Side-chain substitutions in a nanobody against an SseB domain protein

The target is the SseB protein N-terminal domain-containing protein from Erysipelotrichaceae bacterium.

Target sequence: MKKYTDSMDIRMDAKLDQLLSQRKAPLSEEGMNQVLRDLTMHLTGNTVFACAVYPKEEALSKIDIHAADIEKADVMQGNDNEKYFPVYTDIDHLKKAKPVLKIGEFIYLMDKQDILDFLNSNEKVAAAVANPMEDDLLLYRMQLQNMIQIGRDSQKR

Starting nanobody sequence: EVQLQESGGGLVQAGGSLRLSCAASGSILNVAIMGWYRQAPGKQREVVAVISSAGLLKYVDSVKGRFTISRDNAKNTVYLQMNSLKPEDTAVYYCNVLVNYYTGEEEWGKGTLVTVSS

The two are predicted to dock like this:
Amino acid sequence: MKKYTDSMDIRMDAKLDQLLSQRKAPLSEEGMNQVLRDLTMHLTGNTVFACAVYPKEEALSKIDIHAADIEKADVMQGNDNEKYFPVYTDIDHLKKAKPVLKIGEFIYLMDKQDILDFLNSNEKVAAAVANPMEDDLLLYRMQLQNMIQIGRDSQKR
Amino acid sequence: EVQLQESGGGLVQAGGSLRLSCAASGSILNVAIMGWYRQAPGKQREVVAVISSAGLLKYVDSVKGRFTISRDNAKNTVYLQMNSLKPEDTAVYYCNVLVNYYTGEEEWGKGTLVTVSS
Repeated sequence: MKKYTDSMDIRMDAKLDQLLSQRKAPLSEEGMNQVLRDLTMHLTGNTVFACAVYPKEEALSKIDIHAADIEKADVMQGNDNEKYFPVYTDIDHLKKAKPVLKIGEFIYLMDKQDILDFLNSNEKVAAAVANPMEDDLLLYRMQLQNMIQIGRDSQKR
Repeated sequence: EVQLQESGGGLVQAGGSLRLSCAASGSILNVAIMGWYRQAPGKQREVVAVISSAGLLKYVDSVKGRFTISRDNAKNTVYLQMNSLKPEDTAVYYCNVLVNYYTGEEEWGKGTLVTVSS
């Protein structure tokens, strides 16, 4: 996963945002099923999320880090007493939710494998949640594993 | 169309408790966010507590550990349990529901006054 800086010109996934917006719209049952299928297929591709985490001190000088280089992240509480790792479809969503980063906290771009590795290293975290309090897209370990596997299979001709 | 009705406000002494209720008429979509906002005289309306469709919770720091938001999906009702009330909690409390994320359509209750005397 790569560290984000404000000088970076990063184009985020506009199609994902469109699908998430449609998922919240008042649709027919058939229209909603189509949006959910399209969303699932899109998520099998190369999607990255903006994430705020606290890297370990020895990782601060690295260009690329892994889940093992992360000391911790701020998580959200659910009404089920579970914890959820917030991830964001773009920088603007992250900055709206977290306008000021804490000391030692940095933004990284994480793909599905990066998020899965983080969840597996933090067993008390039940899932990732994309754009929490807005889209509320839950990403459980099994869902991430399946999407990753489908994406690998689609790259094989 | 969704209409919201708050209840449970009133006058209470500092250290006391109140439970606010907000009943929504009609069906709330799976992606609706429900919550409580408050506005003290001369101040901007602020979020107090919200609960997302996935059950994620958010509280303003000044109420963490004292207030608890919950929802009863069978009754389309959101609750705010307010314990250890302080005079600075005095405000009009508004129920809010985000009905349509795509258009940004939301509904507000008329508000219920909470007065905490010292």

All structures and outcomes described here were predicted by computation, and none was measured in an experiment.

Trial 1. The substitutions p.Gly55Gln in CDR2 and p.Tyr101Gln in CDR3 (numbered sequentially along the chain) were disfavored by the calculation relative to the starting design, the first baseline. They replaced a flexible glycine and an aromatic ring with polar amides. Neither design could be placed reliably on the target, so contacts could not explain the result.

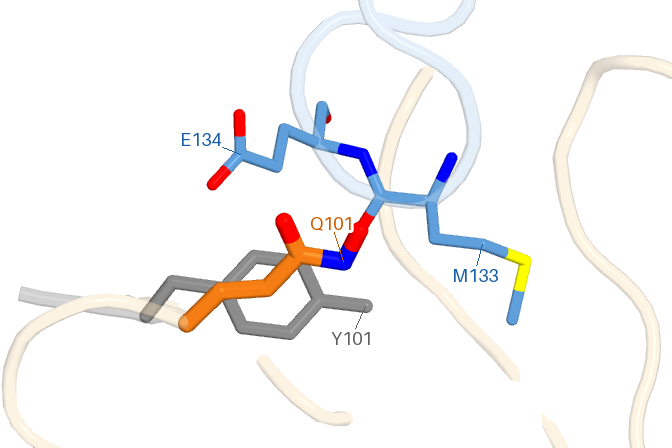
The p.Tyr101Gln site near target Met133 and Glu134, with the old binder laid onto the new pose, the old side chain gray, the new one orange and target residues blue. The close-ups each come from a single predicted structure, whose polar contacts are dashed; the discussion ignores those that don't recur across predictions.

Trial 2. Together, p.Val31Arg in CDR1 and p.Leu56Gln in CDR2 came out behind in the prediction. Both exchanged a hydrophobic side chain for a polar one, but the binder's position was uncertain before and after, leaving the cause unknown.

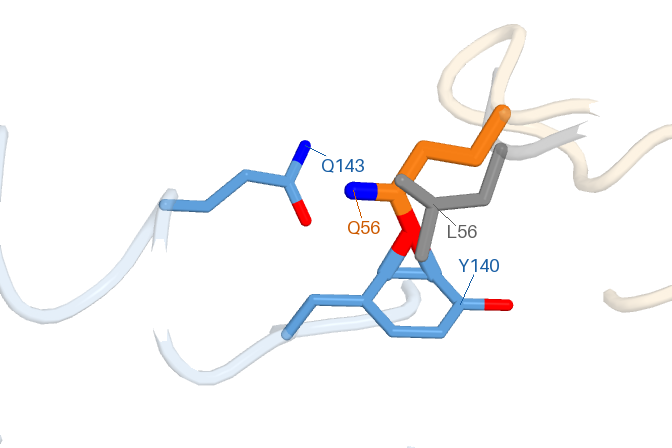
The p.Leu56Gln site with target Tyr140 and Gln143, the old binder laid onto the new pose.

Trial 3. The combination of p.Val50Leu and p.Leu56Ile in CDR2 with p.Tyr102Phe in CDR3 was predicted to weaken binding. These conservative changes added a carbon, moved a branch point and removed a hydroxyl, respectively. There was still no dependable interface to interpret, and the starting design remained the baseline.

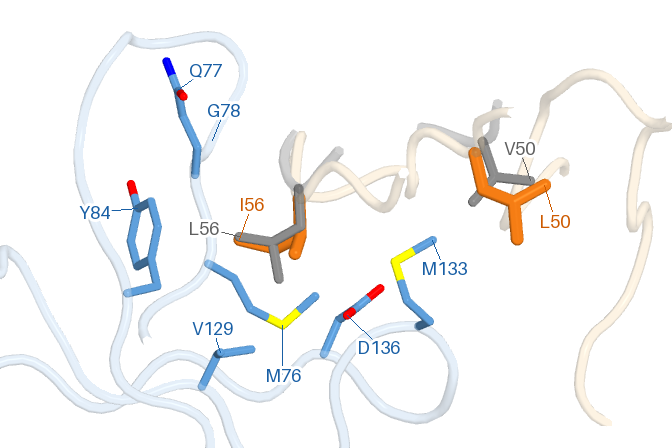
The p.Leu56Ile and p.Val50Leu sites with target Met76, Tyr84, Val129 and Met133.

Trial 4. With p.Ile33Val in CDR1 and p.Lys58Glu in CDR2, predicted affinity increased, and this design became the baseline. The binder now took up a well-defined position, with Val33 against target Met133 and Glu58 against target Met76 and Met133. The smaller valine may have fitted better, and the charge reversal may have suited a site with several acidic residues, although Glu58 formed no salt bridge. The contributions could not be separated.

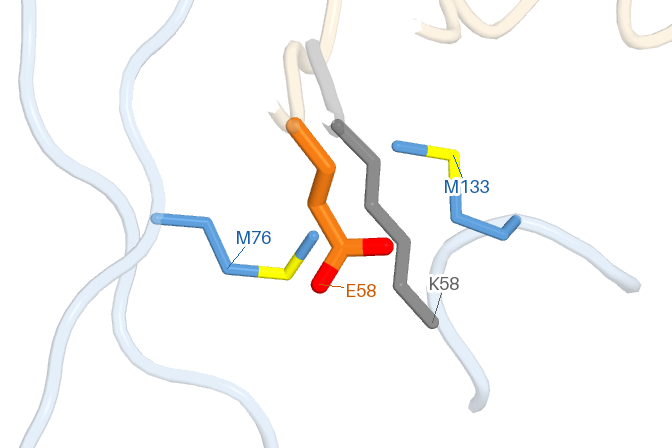
The p.Lys58Glu site with target Met76 and Met133.

Trial 5. The CDR2 pair p.Val50Pro and p.Leu56Trp was strongly disfavored by the calculation, and the binder lost its defined position. In the baseline, Val50 touched target Met133, while Leu56 nestled among target Met76, Tyr84, Val129 and Pro132. Tryptophan may have been too bulky for that hydrophobic patch, or proline may have distorted the binder's backbone.

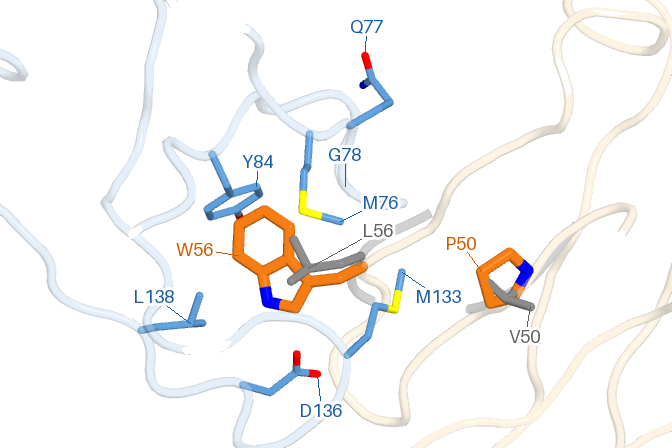
The p.Leu56Trp and p.Val50Pro sites, overlaid on the earlier pose, with target Met76, Tyr84 and Met133.

Trial 6. Introducing p.Asn30Leu in CDR1 with p.Leu56Arg sharply decreased predicted affinity and left no trustworthy complex. Binder Asn30 had only grazed target Arg23 and Lys24, whereas Leu56 had occupied the hydrophobic patch. Placing a charge in those nonpolar surroundings seemed the likelier problem, though it was not tested alone.

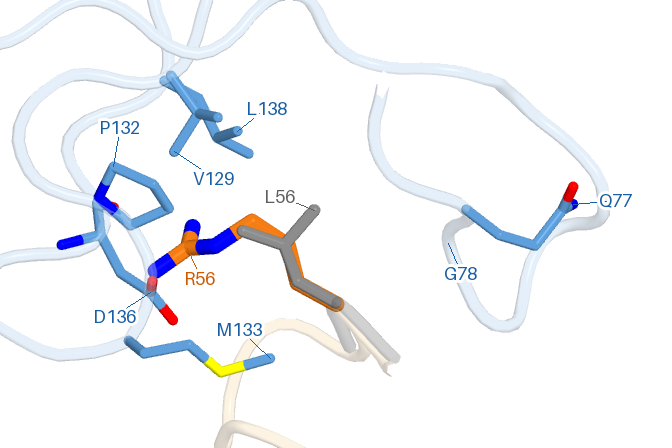
The p.Leu56Arg site, overlaid on the earlier pose, with target Val129, Pro132 and Met133.

Trial 7. The set p.Ala54Ile, p.Gly55Leu and p.Tyr102His came out far behind in the prediction, with no reliable placement. In the baseline, the backbone of CDR2 Ala54 hydrogen-bonded to target Asp136, that of Gly55 bonded to the backbone of target Asn79, and Tyr102 lay against target Ser21. Backbone bonds need a close approach, which the larger CDR2 side chains may have obstructed.

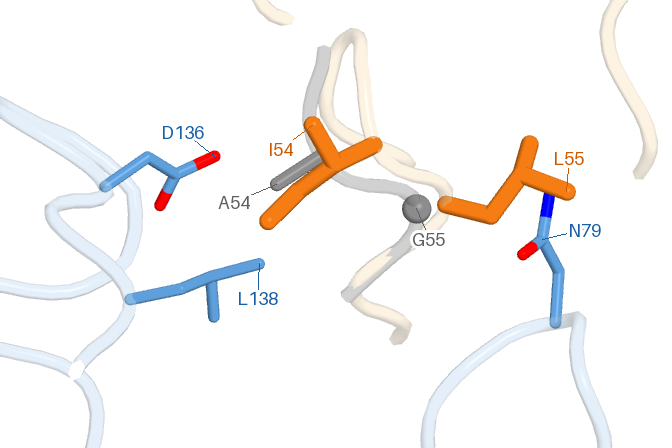
The p.Ala54Ile and p.Gly55Leu sites, overlaid on the earlier pose, with target Asn79, Asp136 and Leu138.

Trial 8. Combining p.Val31Trp with p.Gly55Ile was computed to be highly unfavorable, and the binding geometry became uncertain. Binder Val31 had no lasting target contact to lose, but Gly55 had supplied the backbone bond to target Asn79. Glycine allows backbone shapes that branched isoleucine resists, a plausible cause, though the added bulk of tryptophan could also have mattered.

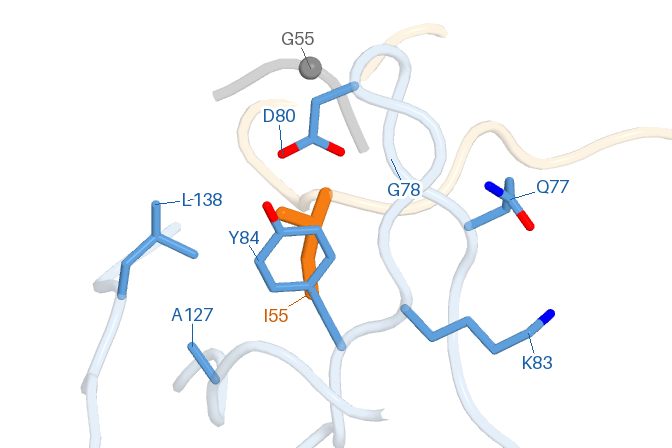
The p.Gly55Ile site, overlaid on the earlier pose, with target Gln77, Gly78, Asp80 and Tyr84.

Trial 9. With p.Leu29Ser in CDR1 and p.Leu56Ile, predicted affinity was essentially unchanged, and the baseline stood. Binder position 29 made no persistent contact in either form. Ile56 stayed on target Met76 and Tyr84 but traded Val129 and Pro132 for Met133, suggesting that the patch accepted either isomer. Elsewhere, binder Ser52 lost its packing against target Met133, and Ala54 its backbone bond to target Asp136.

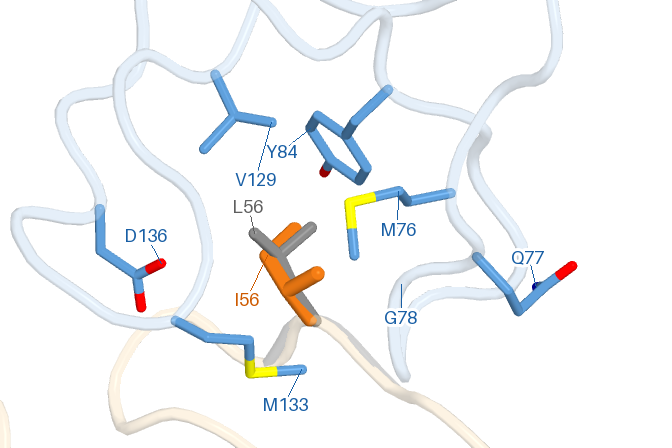
The p.Leu56Ile site with target Met76, Tyr84, Val129 and Met133.

Trial 10. The pair p.Val31Ala and p.Leu56Ile came out about level in the prediction and was not carried forward. Ile56 repeated its shift toward target Met133, and Ala31 reached target Lys24. Binder Leu29 also met target Pro26, and Ala54 met target Leu138, yet these additions brought no clear computed benefit.

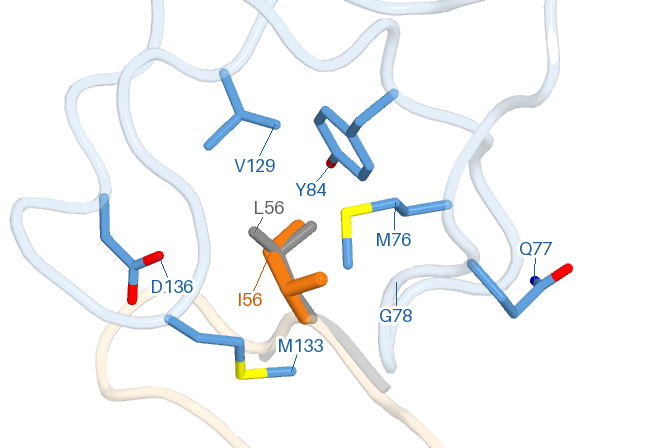
The p.Leu56Ile site among target Met76, Tyr84, Val129 and Met133.

Trial 11. The neighboring substitutions p.Gly55Ser and p.Leu56Glu were predicted to weaken binding greatly, and no credible arrangement remained. A carboxylate is costly to strip of water, so it probably suited the patch around target Met76 and Tyr84 poorly. Even a small serine might also have disturbed the backbone bond to target Asn79.

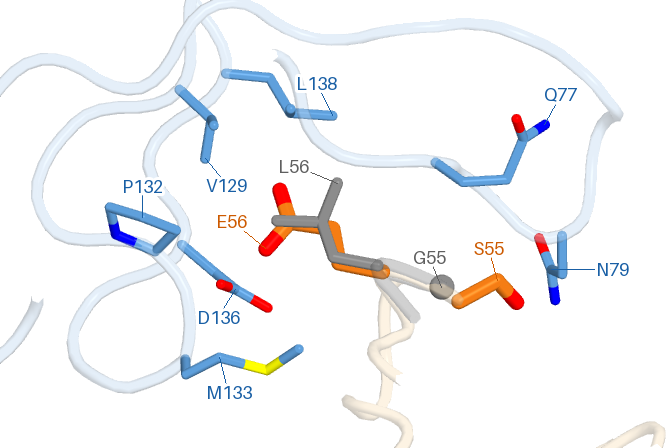
The p.Leu56Glu and p.Gly55Ser sites, overlaid on the earlier pose, with target Asn79, Val129, Pro132 and Met133.

Trial 12. The combination of p.Ala32Thr in CDR1, p.Leu56Ile and p.Tyr102Arg was favored by the calculation and became the baseline. Arg102 kept the tyrosine's contact with target Ser21 and added salt bridges to target Asp17, in a helix, and Asp135, in a loop. Thr32 brushed target Glu134, where alanine had made no regular contact. Ile56 sat as it had in the neutral trials 9 and 10, so charge pairing was the likeliest source of the gain, though it was not isolated.

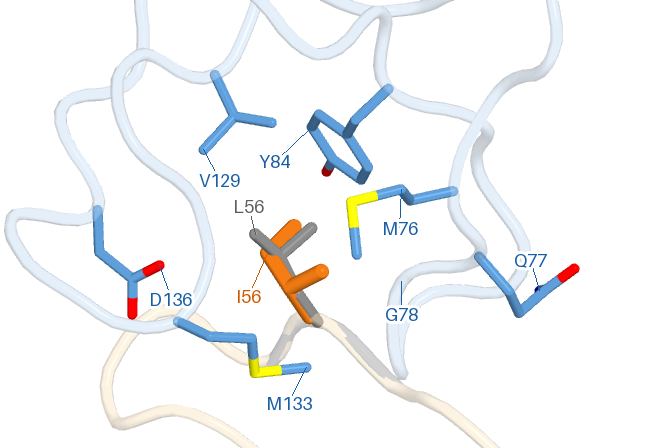
The p.Leu56Ile site beside target Met76, Tyr84, Val129 and Met133.

Trial 13. Together, p.Met34Leu in CDR1, p.Ser52Gly in CDR2 and p.Leu98Lys in CDR3 were predicted to strengthen binding, and all were kept. Binder positions 34 and 98 had no sustained target contact before or after. Gly52 gave up serine's hydrogen bond to target Asp136 and most of its contact with Met133, but binder Ser53 now bonded to that aspartate through both side chain and backbone. Thr32 settled against target Glu134, while Tyr101 left target Lys24. Removing a side chain may have let its neighbor engage better, although changes within the nanobody could also have contributed.

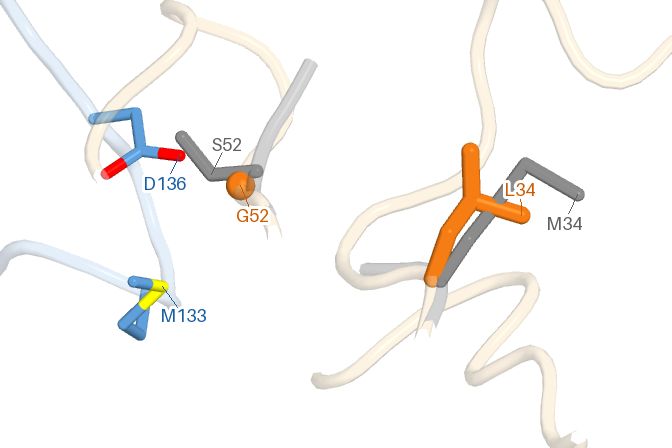
The p.Ser52Gly and p.Met34Leu sites with target Met133 and Asp136.

Trial 14. With p.Thr32Val and p.Glu58Gly, predicted affinity decreased. Val32 still rested on target Glu134, but Gly58 lost target Met76 and scarcely reached Met133. Binder Ser53 also lost its side-chain bond to target Asp136. The contacts suggested that glutamate, despite its charge, had provided useful packing surface, though losing the threonine hydroxyl may have mattered too.

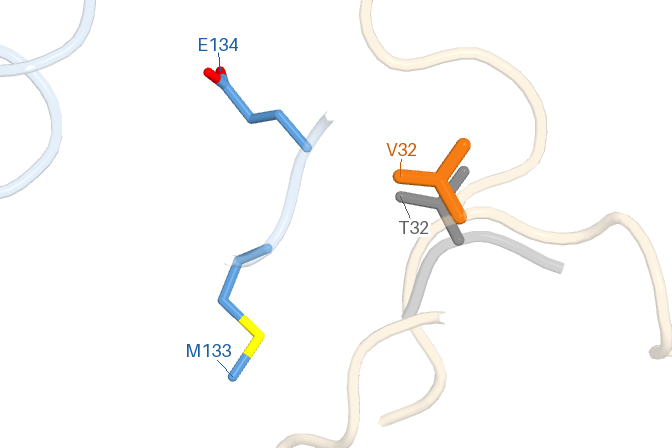
The p.Thr32Val site with target Met133 and Glu134.

Trial 15. The CDR2 substitutions p.Ser53His, p.Leu57Ser and p.Glu58Val were heavily disfavored by the calculation, leaving the binder without a clear position. Ser53 had hydrogen-bonded to target Lys24 and Asp136. Leu57 had paired its backbone with that of target Gln77 and lain along Gln77, Gly78 and Asn79, while Glu58 had touched target Met76 and Met133. Disrupting any of these could have contributed.

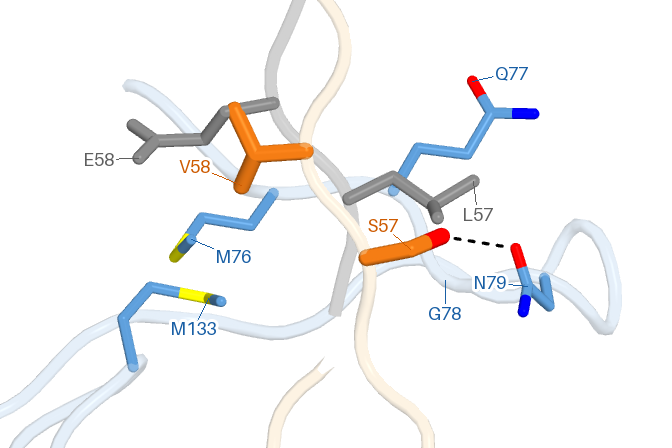
The p.Leu57Ser and p.Glu58Val sites with target Met76, Gln77, Gly78, Asn79 and Met133.

Trial 16. The pair p.Gly52Lys and p.Leu57Asp fell far behind in the prediction and yielded no dependable complex. A long lysine may have crowded the space beside target Met133 and Asp136, where glycine and serine had both fitted. Aspartate, like serine before it, also removed the leucine surface that had lain along target Gln77 to Asn79.

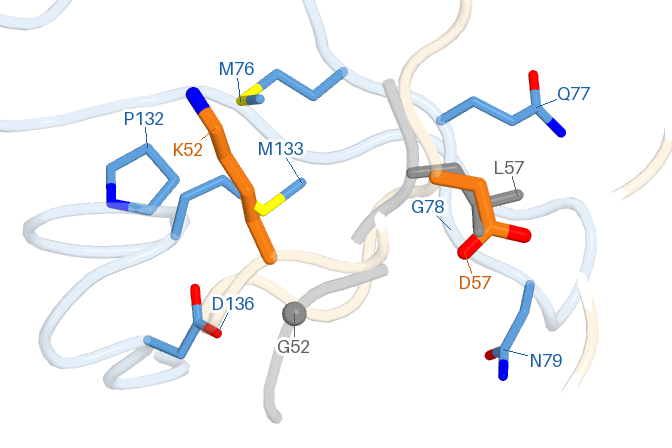
The p.Leu57Asp and p.Gly52Lys sites, overlaid on the earlier pose, with target Gln77, Asn79, Met133 and Asp136.

Trial 17. Combining p.Val31Ala in CDR1 with p.Val99Trp in CDR3 was computed to be favorable, and both entered the baseline. Neither position contacted the target consistently before or after, and binder Ala54 lost its backbone bond to target Asp136. The contacts did not explain this gain.

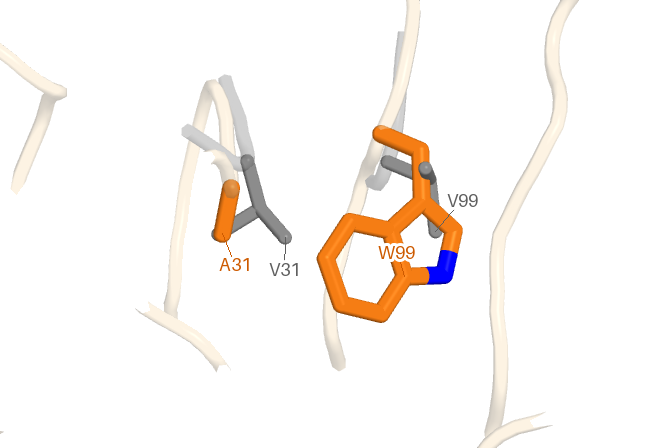
The p.Val31Ala and p.Val99Trp sites, with no target residue close enough to be drawn.

Trial 18. The reversion p.Ile56Leu, made with p.Tyr101Thr, came out ahead in the prediction and was retained. Leu56 kept target Met76, Tyr84 and Val129 and exchanged Met133 for Pro132. Tyr101 had leaned on target Glu134 and Asp135 and hydrogen-bonded to the latter, whereas Thr101 only skimmed target Met133 and Glu134. Binder Leu57 also stopped packing against target Gln77. Leucine may have fitted better in this background, or the smaller threonine may have eased crowding, but the contacts offered no clear explanation.

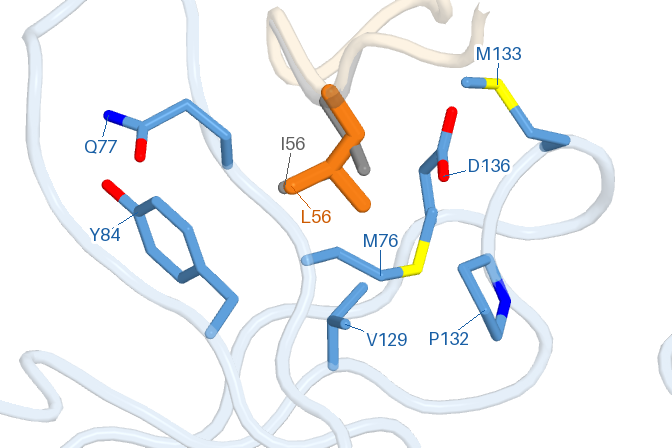
The p.Ile56Leu site with target Met76, Tyr84, Val129, Pro132 and Met133.

The design from trial 18 was the best overall, with a confidently modelled interface and predicted binding far stronger than at the start. It carried p.Val31Ala, p.Ala32Thr, p.Ile33Val, p.Met34Leu, p.Ser52Gly, p.Lys58Glu, p.Leu98Lys, p.Val99Trp, p.Tyr101Thr and p.Tyr102Arg.

Final nanobody sequence: EVQLQESGGGLVQAGGSLRLSCAASGSILNATVLGWYRQAPGKQREVVAVIGSAGLLEYVDSVKGRFTISRDNAKNTVYLQMNSLKPEDTAVYYCNVKWNTRTGEEEWGKGTLVTVSS

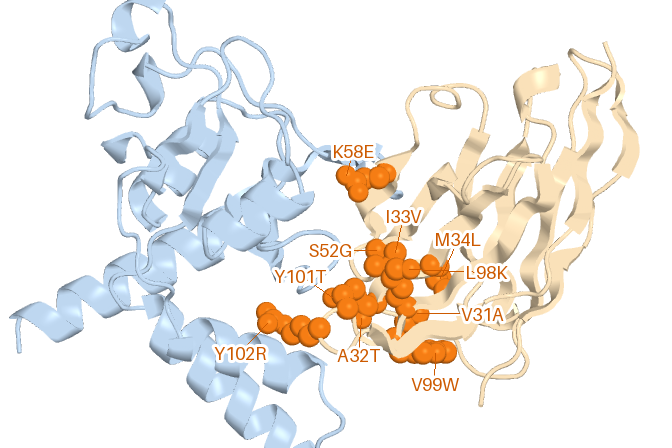
The whole final complex, with the target pale blue, the binder pale orange and side chains that differ from the start as orange spheres.

The predictions favored an interface carried mainly by CDR2. Binder position 56 suited a medium aliphatic side chain, leucine or isoleucine, against target Met76, Tyr84 and their hydrophobic neighbors. On either side, Gly55 and Leu57 bonded backbone to backbone with target Asn79 and Gln77. Small residues suited binder positions 52 to 54, with the Ser53 hydroxyl engaging target Lys24 and Asp136. Binder Val33, Val50 and Glu58 gathered around target Met133, Thr32 met target Glu134, and the positive Arg102 paired with target Asp17 and Asp135.

The calculations disfavored designs that replaced binder Gly55, put a polar, charged or very bulky residue at 56, enlarged positions 52 to 54, made 57 polar, shortened 58 or introduced proline at 50. Because substitutions always came in groups, these individual preferences remained inferences. Overall, the predictions favored a compact CDR2 that could approach the target backbone closely, with aliphatic packing on the hydrophobic patch and a positive CDR3 side chain reaching the nearby aspartates.